# Substitutions in a minibinder against a Shewanella YcgL domain

The starting design is an 86-residue helical minibinder set against the YcgL domain-containing protein Sbal195_1903 of Shewanella baltica. All structures and binding effects described here are computed predictions, not laboratory measurements.

Target sequence: MLCAVYKSSRKADTYLFVKKRDCFDDVPAPLMEMFGVPKLVMVFPIAKRDALGMADIQKVRAAMEENGFYLQIPPPQVNLLAEHKLSLGIKD

Starting design: SRARRAISKLIEKLKEHPEFAGGVLEELAENKDRILEKLKGRSPEMREAFLENLEIFEKELVTMTRLDRIMMRQVISDFLEDILNQ

Here is the predicted structure of the unmutated complex.
Amino acid sequence: MLCAVYKSSRKADTYLFVKKRDCFDDVPAPLMEMFGVPKLVMVFPIAKRDALGMADIQKVRAAMEENGFYLQIPPPQVNLLAEHKLSLGIKD
Amino acid sequence: SRARRAISKLIEKLKEHPEFAGGVLEELAENKDRILEKLKGRSPEMREAFLENLEIFEKELVTMTRLDRIMMRQVISDFLEDILNQ
């Protein structure tokens, strides 16, 4: 199955994964309004992904089967702070 | 084979430059027919996905963020590795 990934025009670093290019039937209308005009970024076979850096492919796969889409929100821009806190032994 | 060696070298180049764009795009374009030929024995979806991604890469390279480039690199690398495993 080929998943299509779209980038939000309204939310920075926000991506929407759908089952088929140009098909948003399973995506709630309020989400599409928040997301703005989608810009196609890539297509990929969902079954063959190991990792996508920030995206957990198994989480994407489960959401696609259950809901027909997956919304990827960027992690907080506090990774540098998390690394600093880790050096202080604050994190497991 | 010479085609497999060229594809393997391209995969290595992709791994060295996770945010890479220009030179790899040129090599993908030069090897496009070889890649499509190797994908003929696979699903039509795989060939079409490769063509779509190459078109997106060529058209949107200058507007891609670092994150976009990393994700695209991984997808292209997966296609090329799939070819080599057959």
């Amino acid at each position: 199955m080929l998943c299509a990934v779209y980038k939000s025009s309204r939310k920075a670093d926000t991506y929407l994964f759908v089952k088929k290019r140009d098909c948003f039937d399973d995506v709630p209308a309020p989400l599409m309004e928040m997301f703005g005009v989608p810009k196609l970024v890539m297509v990929f076979p969902i079954a063959k992904r190991d990792a996508l850096g920030m995206a957990d492919i198994q989480k994407v796969r489960a959401a696609m089967e259950e809901n027909g889409f997956y919304l990827q929100i960027p992690p907080p821009q506090v990774n540098l702070l998390a690394e600093h806190k880790l050096s202080l032994g604050i994190k497991d | 084979s010479r085609a497999r060696r060229a594809i393997s070298k391209l995969i290595e180049k992709l791994k060295e430059h996770p945010e890479f764009a220009g030179g790899v795009l040129e090599e993908l374009a030069e090897n496009k027919d070889r890649i499509l030929e190797k994908l003929k024995g696979r699903s039509p979806e795989m060939r079409e996905a490769f063509l779509e991604n190459l078109e997106i890469f060529e058209k949107e390279l200058v507007t891609m963020t670092r994150l976009d480039r990393i994700m695209m690199r991984q997808v292209i690398s997966d296609f090329l590795e799939d070819i080599l495993n057959q």

Binder helices 3 and 4 lie against the target's strands. On helix 3, Ile56 touches target Leu40, Val41 and Met42, while Glu52 and Glu60 pair with target Arg21 and Lys39. On helix 4, Leu67, Met71, Met72, Val75 and Phe79 cover target Tyr15, Met42 and Pro45, and Asp68 pairs with target Lys7. Each mutant is built on, and compared with, the best design so far, called the baseline.

## 1. E52L

Swap in E52L and predicted binding becomes much stronger. On helix 3, Glu52 forms a salt bridge with target Arg21 and touches target Val43. Leucine instead rests against target Arg21 and Leu40. The binder shifts, its Glu48 takes over the salt bridge, and its Met46 reaches target Leu2, so it seems to gain nonpolar contact while keeping a charge pair. This mutant becomes the baseline.

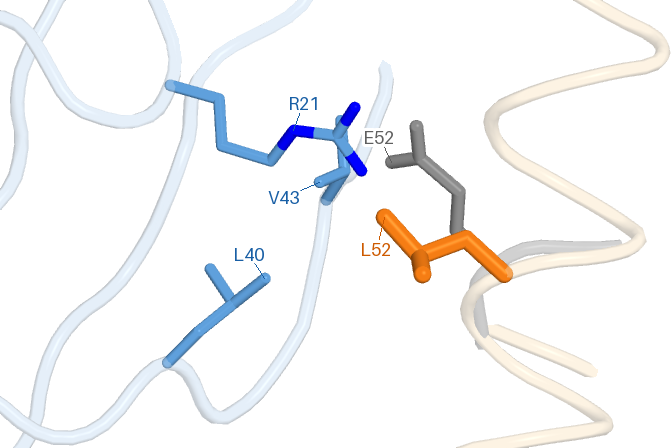
E52L, with the old side chain in gray, the new one in orange, and target Arg21, Leu40 and Val43 in blue. Here and below, any dashes link polar atoms that lie close in one sampled model; the description keeps to bonds found in a majority of the models.

## 2. M71V

M71V is predicted to make the binder far looser than the baseline. From helix 4, Met71 spans target Tyr15, Met42, Leu52 and Gly53. Valine keeps only Met42 and Leu52, and binder Leu67, Gln74 and Val75 also lose contacts. A short, branched side chain probably cannot fill this space.

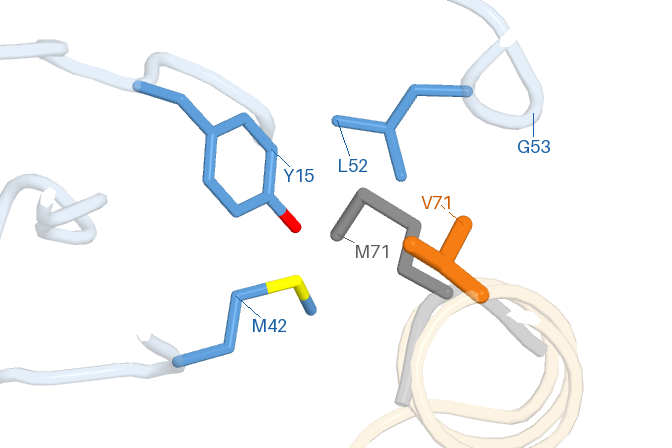
M71V beside target Tyr15, Met42, Leu52 and Gly53.

## 3. A29E+K32A+E48D+D68M

The A29E+K32A+E48D+D68M mutant is judged worse than the baseline in modelled binding. Positions 29 and 32, on helix 2, make no lasting target contact, and Asp48 keeps the bridge to target Arg21. Met68 touches target Tyr15 but gives up aspartate's hydrogen bond to it and the salt bridge to target Lys7. That polar loss is a plausible cause, though it is not tested alone.

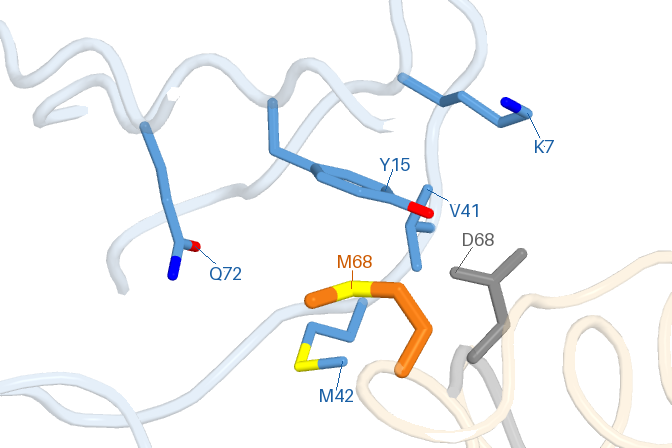
D68M among target Lys7, Tyr15, Val41, Met42 and Gln72.

## 4. M71L

M71L, placed in the baseline, shifts predicted binding sharply for the worse. Leucine loses methionine's partners and touches target Met54 instead, while helix 4 neighbours let go of target Tyr15, Arg49 and Leu52. Leucine and methionine are similar in size and both nonpolar, which suggests that shape matters here.

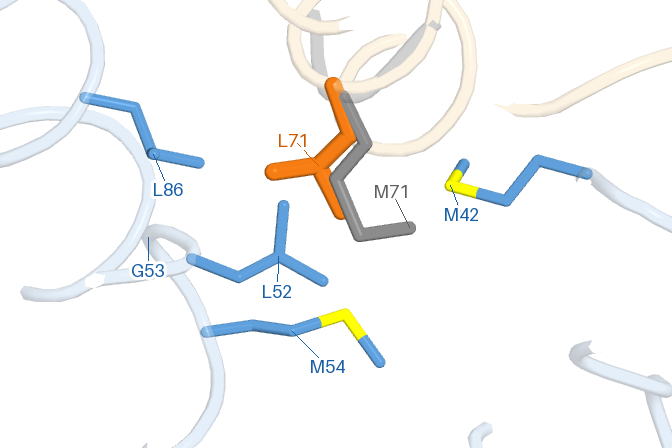
M71L near target Met42, Leu52, Gly53 and Met54, with the old binder laid onto the new pose.

## 5. M46D

With M46D, expect a much poorer binder than the baseline. Met46, on helix 3, lies against target Leu2, whereas aspartate finds no steady partner. Binder Leu67 and Val75 lose contacts too. A short, charged group is probably a poor match for this nonpolar spot.

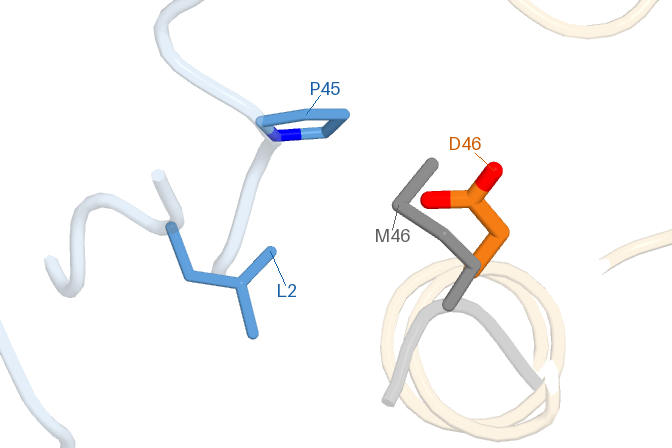
M46D beside target Leu2 and Pro45.

## 6. I56V

Swap in I56V and the model gives a weaker binder. Ile56 touches both Leu40 and Val41 on a target strand; valine, one carbon smaller, reaches only Val41. The bridge from binder Glu48 to target Arg21 also goes, and new contacts from binder Glu60 and Gln74 apparently do not compensate.

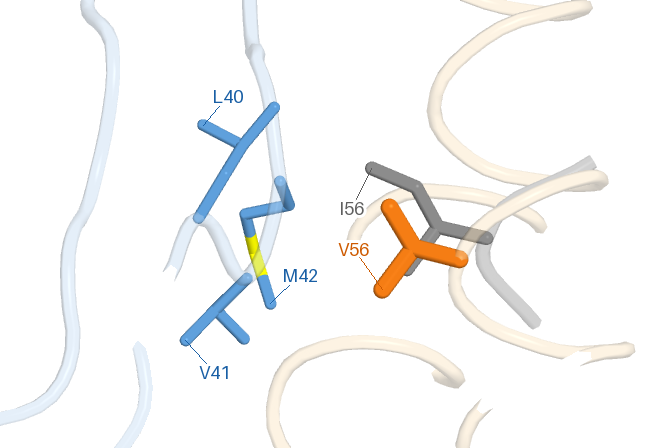
I56V against target Leu40, Val41 and Met42.

## 7. M71I

M71I is expected to loosen binding greatly relative to the baseline. Like valine, isoleucine holds target Met42 and Leu52 but misses Tyr15 and Gly53. All three branched replacements fare badly, so the site seems to need methionine's long, flexible, unbranched chain.

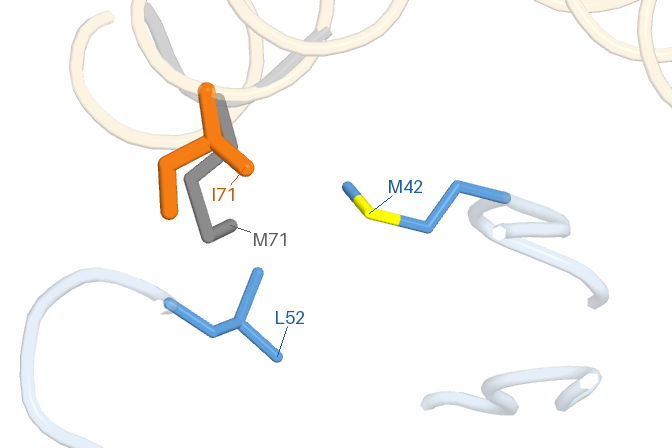
M71I near target Met42 and Leu52, with the old binder laid onto the new pose.

## 8. L67Y

Set against the baseline, the L67Y mutant has better computed binding. On helix 4, Leu67 touches only target Tyr15. Tyrosine keeps that contact, extends to target Gly53 and Met54, and hydrogen-bonds to the Met54 backbone. A larger ring with a polar tip appears well suited to reaching exposed backbone. L67Y joins E52L in the baseline.

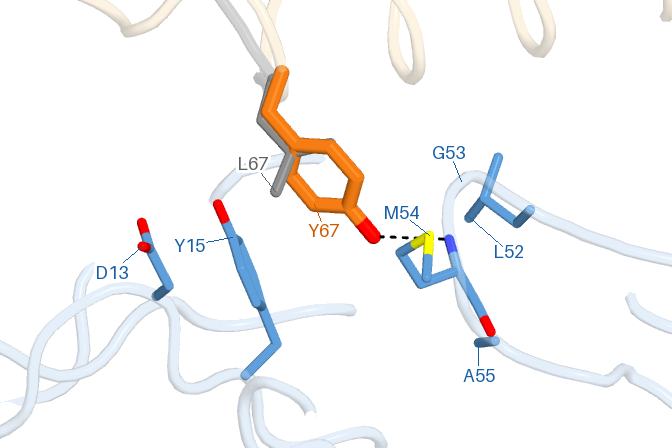
L67Y among target Tyr15, Gly53, Met54 and their neighbours.

## 9. E60D+Y67Q+D78G+F79G

Placing E60D+Y67Q+D78G+F79G in the baseline brings a large unfavorable shift in predicted binding. Asp60 still pairs with target Lys39, but Gln67 loses all of tyrosine's contacts. The glycines remove Asp78's salt bridge to target Arg49 and Phe79's contact with target Pro45, and the binder moves. Adjacent glycines may also destabilize helix 4, but the blame cannot be assigned to any one substitution.

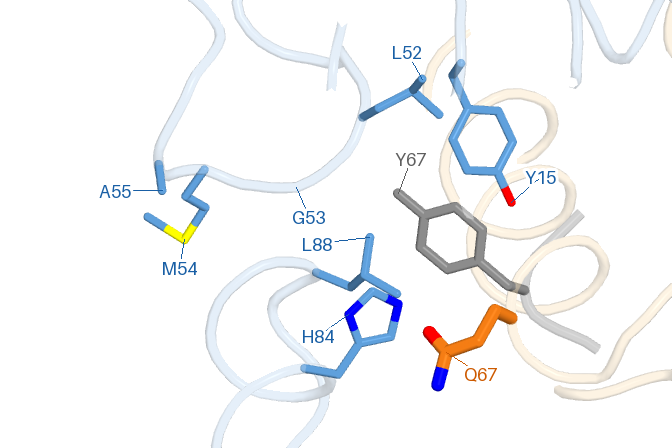
Y67Q with target Tyr15, Gly53, Met54 and nearby residues.

## 10. D68E

D68E gives a binder predicted to be on par with the baseline. Glutamate preserves the salt bridge to target Lys7 and the hydrogen bond to target Tyr15, and its longer chain adds packing against target Lys7 and Val41. Binder Met71 and Val75 lose contacts, perhaps cancelling the gain. The baseline keeps Asp68.

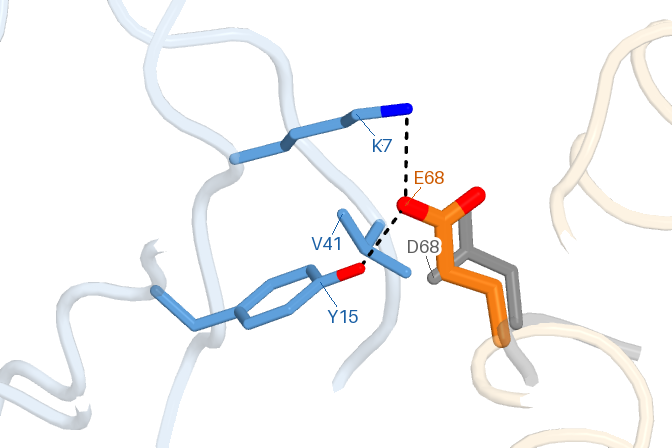
D68E beside target Lys7, Tyr15 and Val41.

## 11. F79V

Swap in F79V and modelled binding ends up weaker. The Phe79 ring on helix 4 rests on target Pro45, a common pairing of aromatic and proline rings. Valine seems too short to reach it, and binder Leu52 also loses touch with target Leu40.

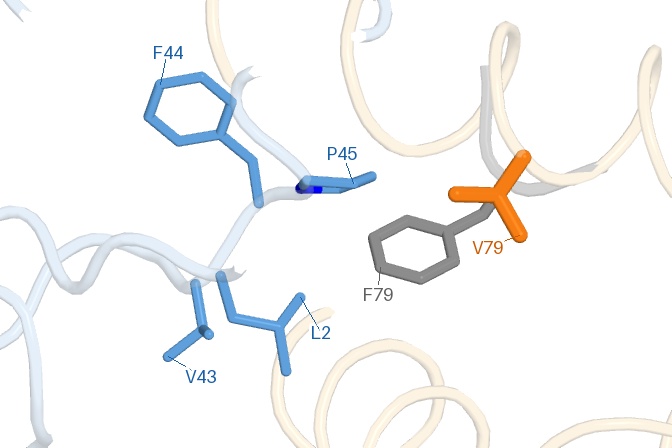
F79V near target Leu2, Val43, Phe44 and Pro45.

## 12. M71G+M72F+D78Y+F79V

M71G+M72F+D78Y+F79V is predicted to leave the binder far looser than the baseline. The original helix 4 residues engage target Met42, Pro45 and Arg49, among others. The mutant cannot be placed reliably on the target, so no new contacts can explain the result, although it agrees with the single substitutions at 71 and 79.

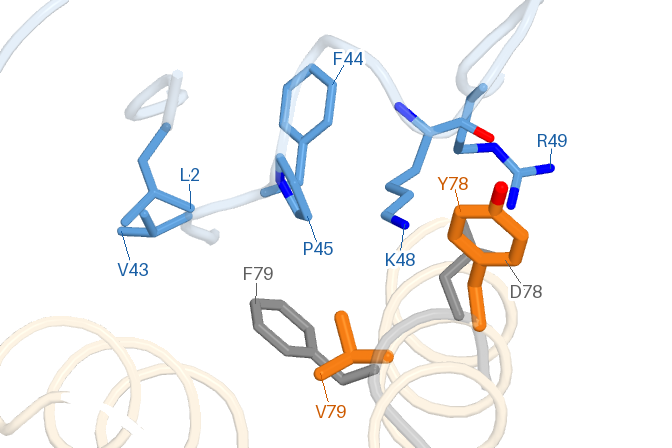
D78Y and F79V near target Pro45, Lys48 and Arg49, with the mutant laid onto the earlier design's pose.

## 13. E60D

The E60D mutant is judged about equivalent to the baseline in computed binding. Either acid on helix 3 forms the salt bridge to target Lys39, whose flexible side chain presumably absorbs the difference in length. The baseline keeps Glu60.

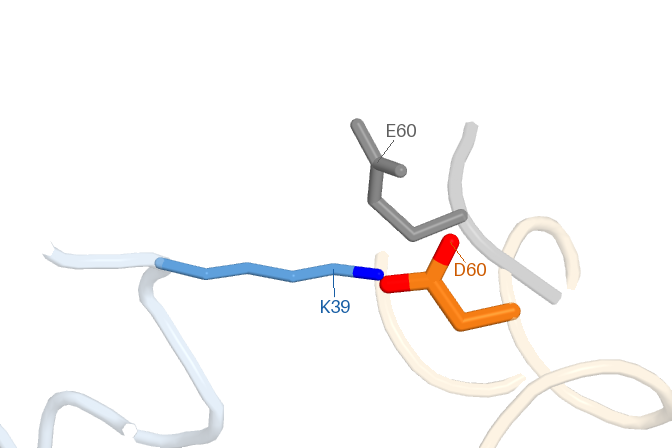
E60D beside target Lys39.

## 14. R42Y+R66I+D68E+I70T

R42Y+R66I+D68E+I70T, added to the baseline, shifts predicted binding favorably. On helix 4, Arg66 only grazes target Asp92, whereas Ile66 settles against Ala82 and Leu86 on a target helix. Glu68 keeps aspartate's polar partners, Thr70 just brushes target Gly53, and binder loop position 42 stays out of steady contact. Elsewhere, binder Arg73 gains a bridge to target Asp92, while Tyr67 loses its hydrogen bond to target Met54.

Since D68E alone changes little, the nonpolar contact at 66 is an attractive explanation, but no mutant isolates it. All four substitutions enter the baseline.

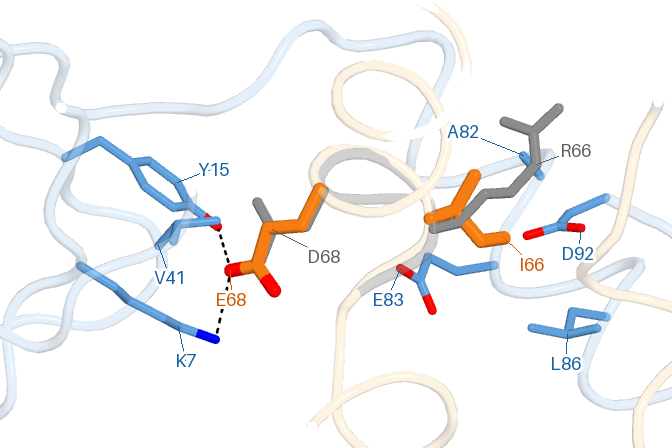
D68E and R66I with target Lys7, Tyr15, Ala82, Leu86 and Asp92, the old binder laid onto the new pose.

## 15. I56F

With I56F, the prediction is a much poorer binder than the baseline. Phenylalanine keeps target Val41 but loses Leu40, and binder Glu68, Met71 and Gln74 shed contacts. As the smaller valine also falls short, the site probably favors isoleucine's particular size and shape.

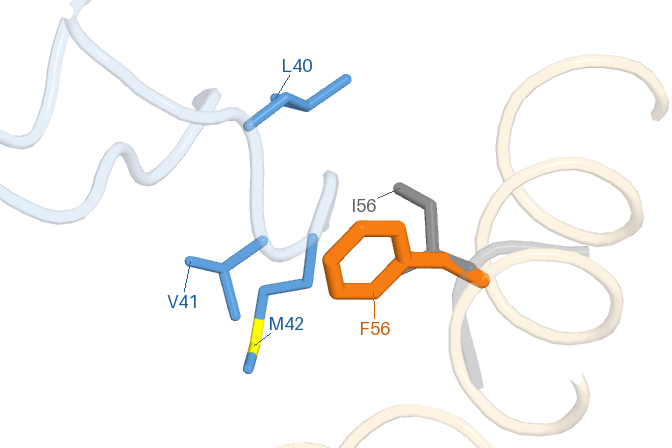
I56F against target Leu40, Val41 and Met42.

## 16. E19Q+F20M+E60N+E68K

Swap in E19Q+F20M+E60N+E68K and expected binding is far weaker. Binder loop positions 19 and 20 release target Lys91 and Asp92, and Asn60 loses the bridge to target Lys39. Lys68 gives up glutamate's bonds to target Lys7 and Tyr15, and the binder shifts. Lost charge pairs and repulsion from Lys7 may both contribute, though their effects cannot be separated.

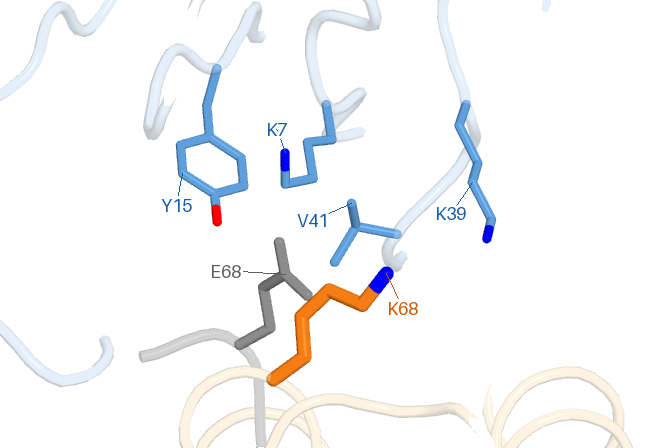
E68K among target Lys7, Tyr15, Lys39 and Val41.

## What this target wants

The best design carries E52L+L67Y+R42Y+R66I+D68E+I70T and is predicted to bind far better than the start, with a confidently modelled interface.

Final design: SRARRAISKLIEKLKEHPEFAGGVLEELAENKDRILEKLKGYSPEMREAFLLNLEIFEKELVTMTIYERTMMRQVISDFLEDILNQ

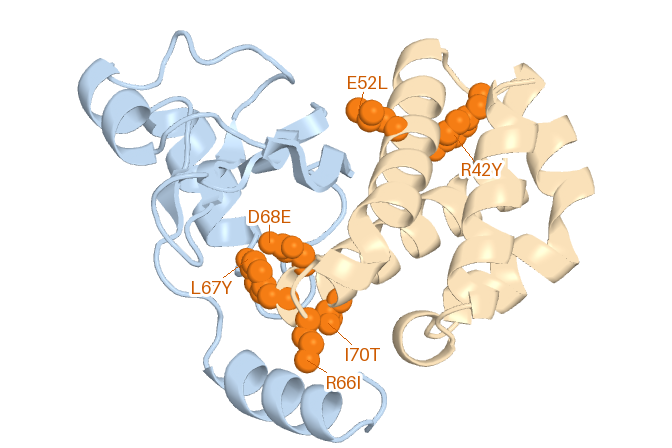
The final complex, with the target in pale blue, the binder in pale orange, and side chains that differ from the start as orange spheres.

The predictions favor a closely fitted nonpolar face. On binder helix 3, that means methionine at 46 against target Leu2, with leucine at 52 and isoleucine at 56 around target Leu40. On helix 4, it means methionine at 71 against target Met42 and Leu52, tyrosine at 67 on target Tyr15, and phenylalanine at 79 on target Pro45. Isoleucine at 66 may usefully extend this face to the target helix.

Around it, the favored design places acids at 48, 60, 68 and 78, opposite target Arg21, Lys39, Lys7 and Arg49. Either acid serves at 60 and 68, though the case for keeping the charges rests on combined substitutions. The predictions argue against branched side chains at 71, a smaller or bulkier residue at 56, a small one at 79, and acids at 46 or 52.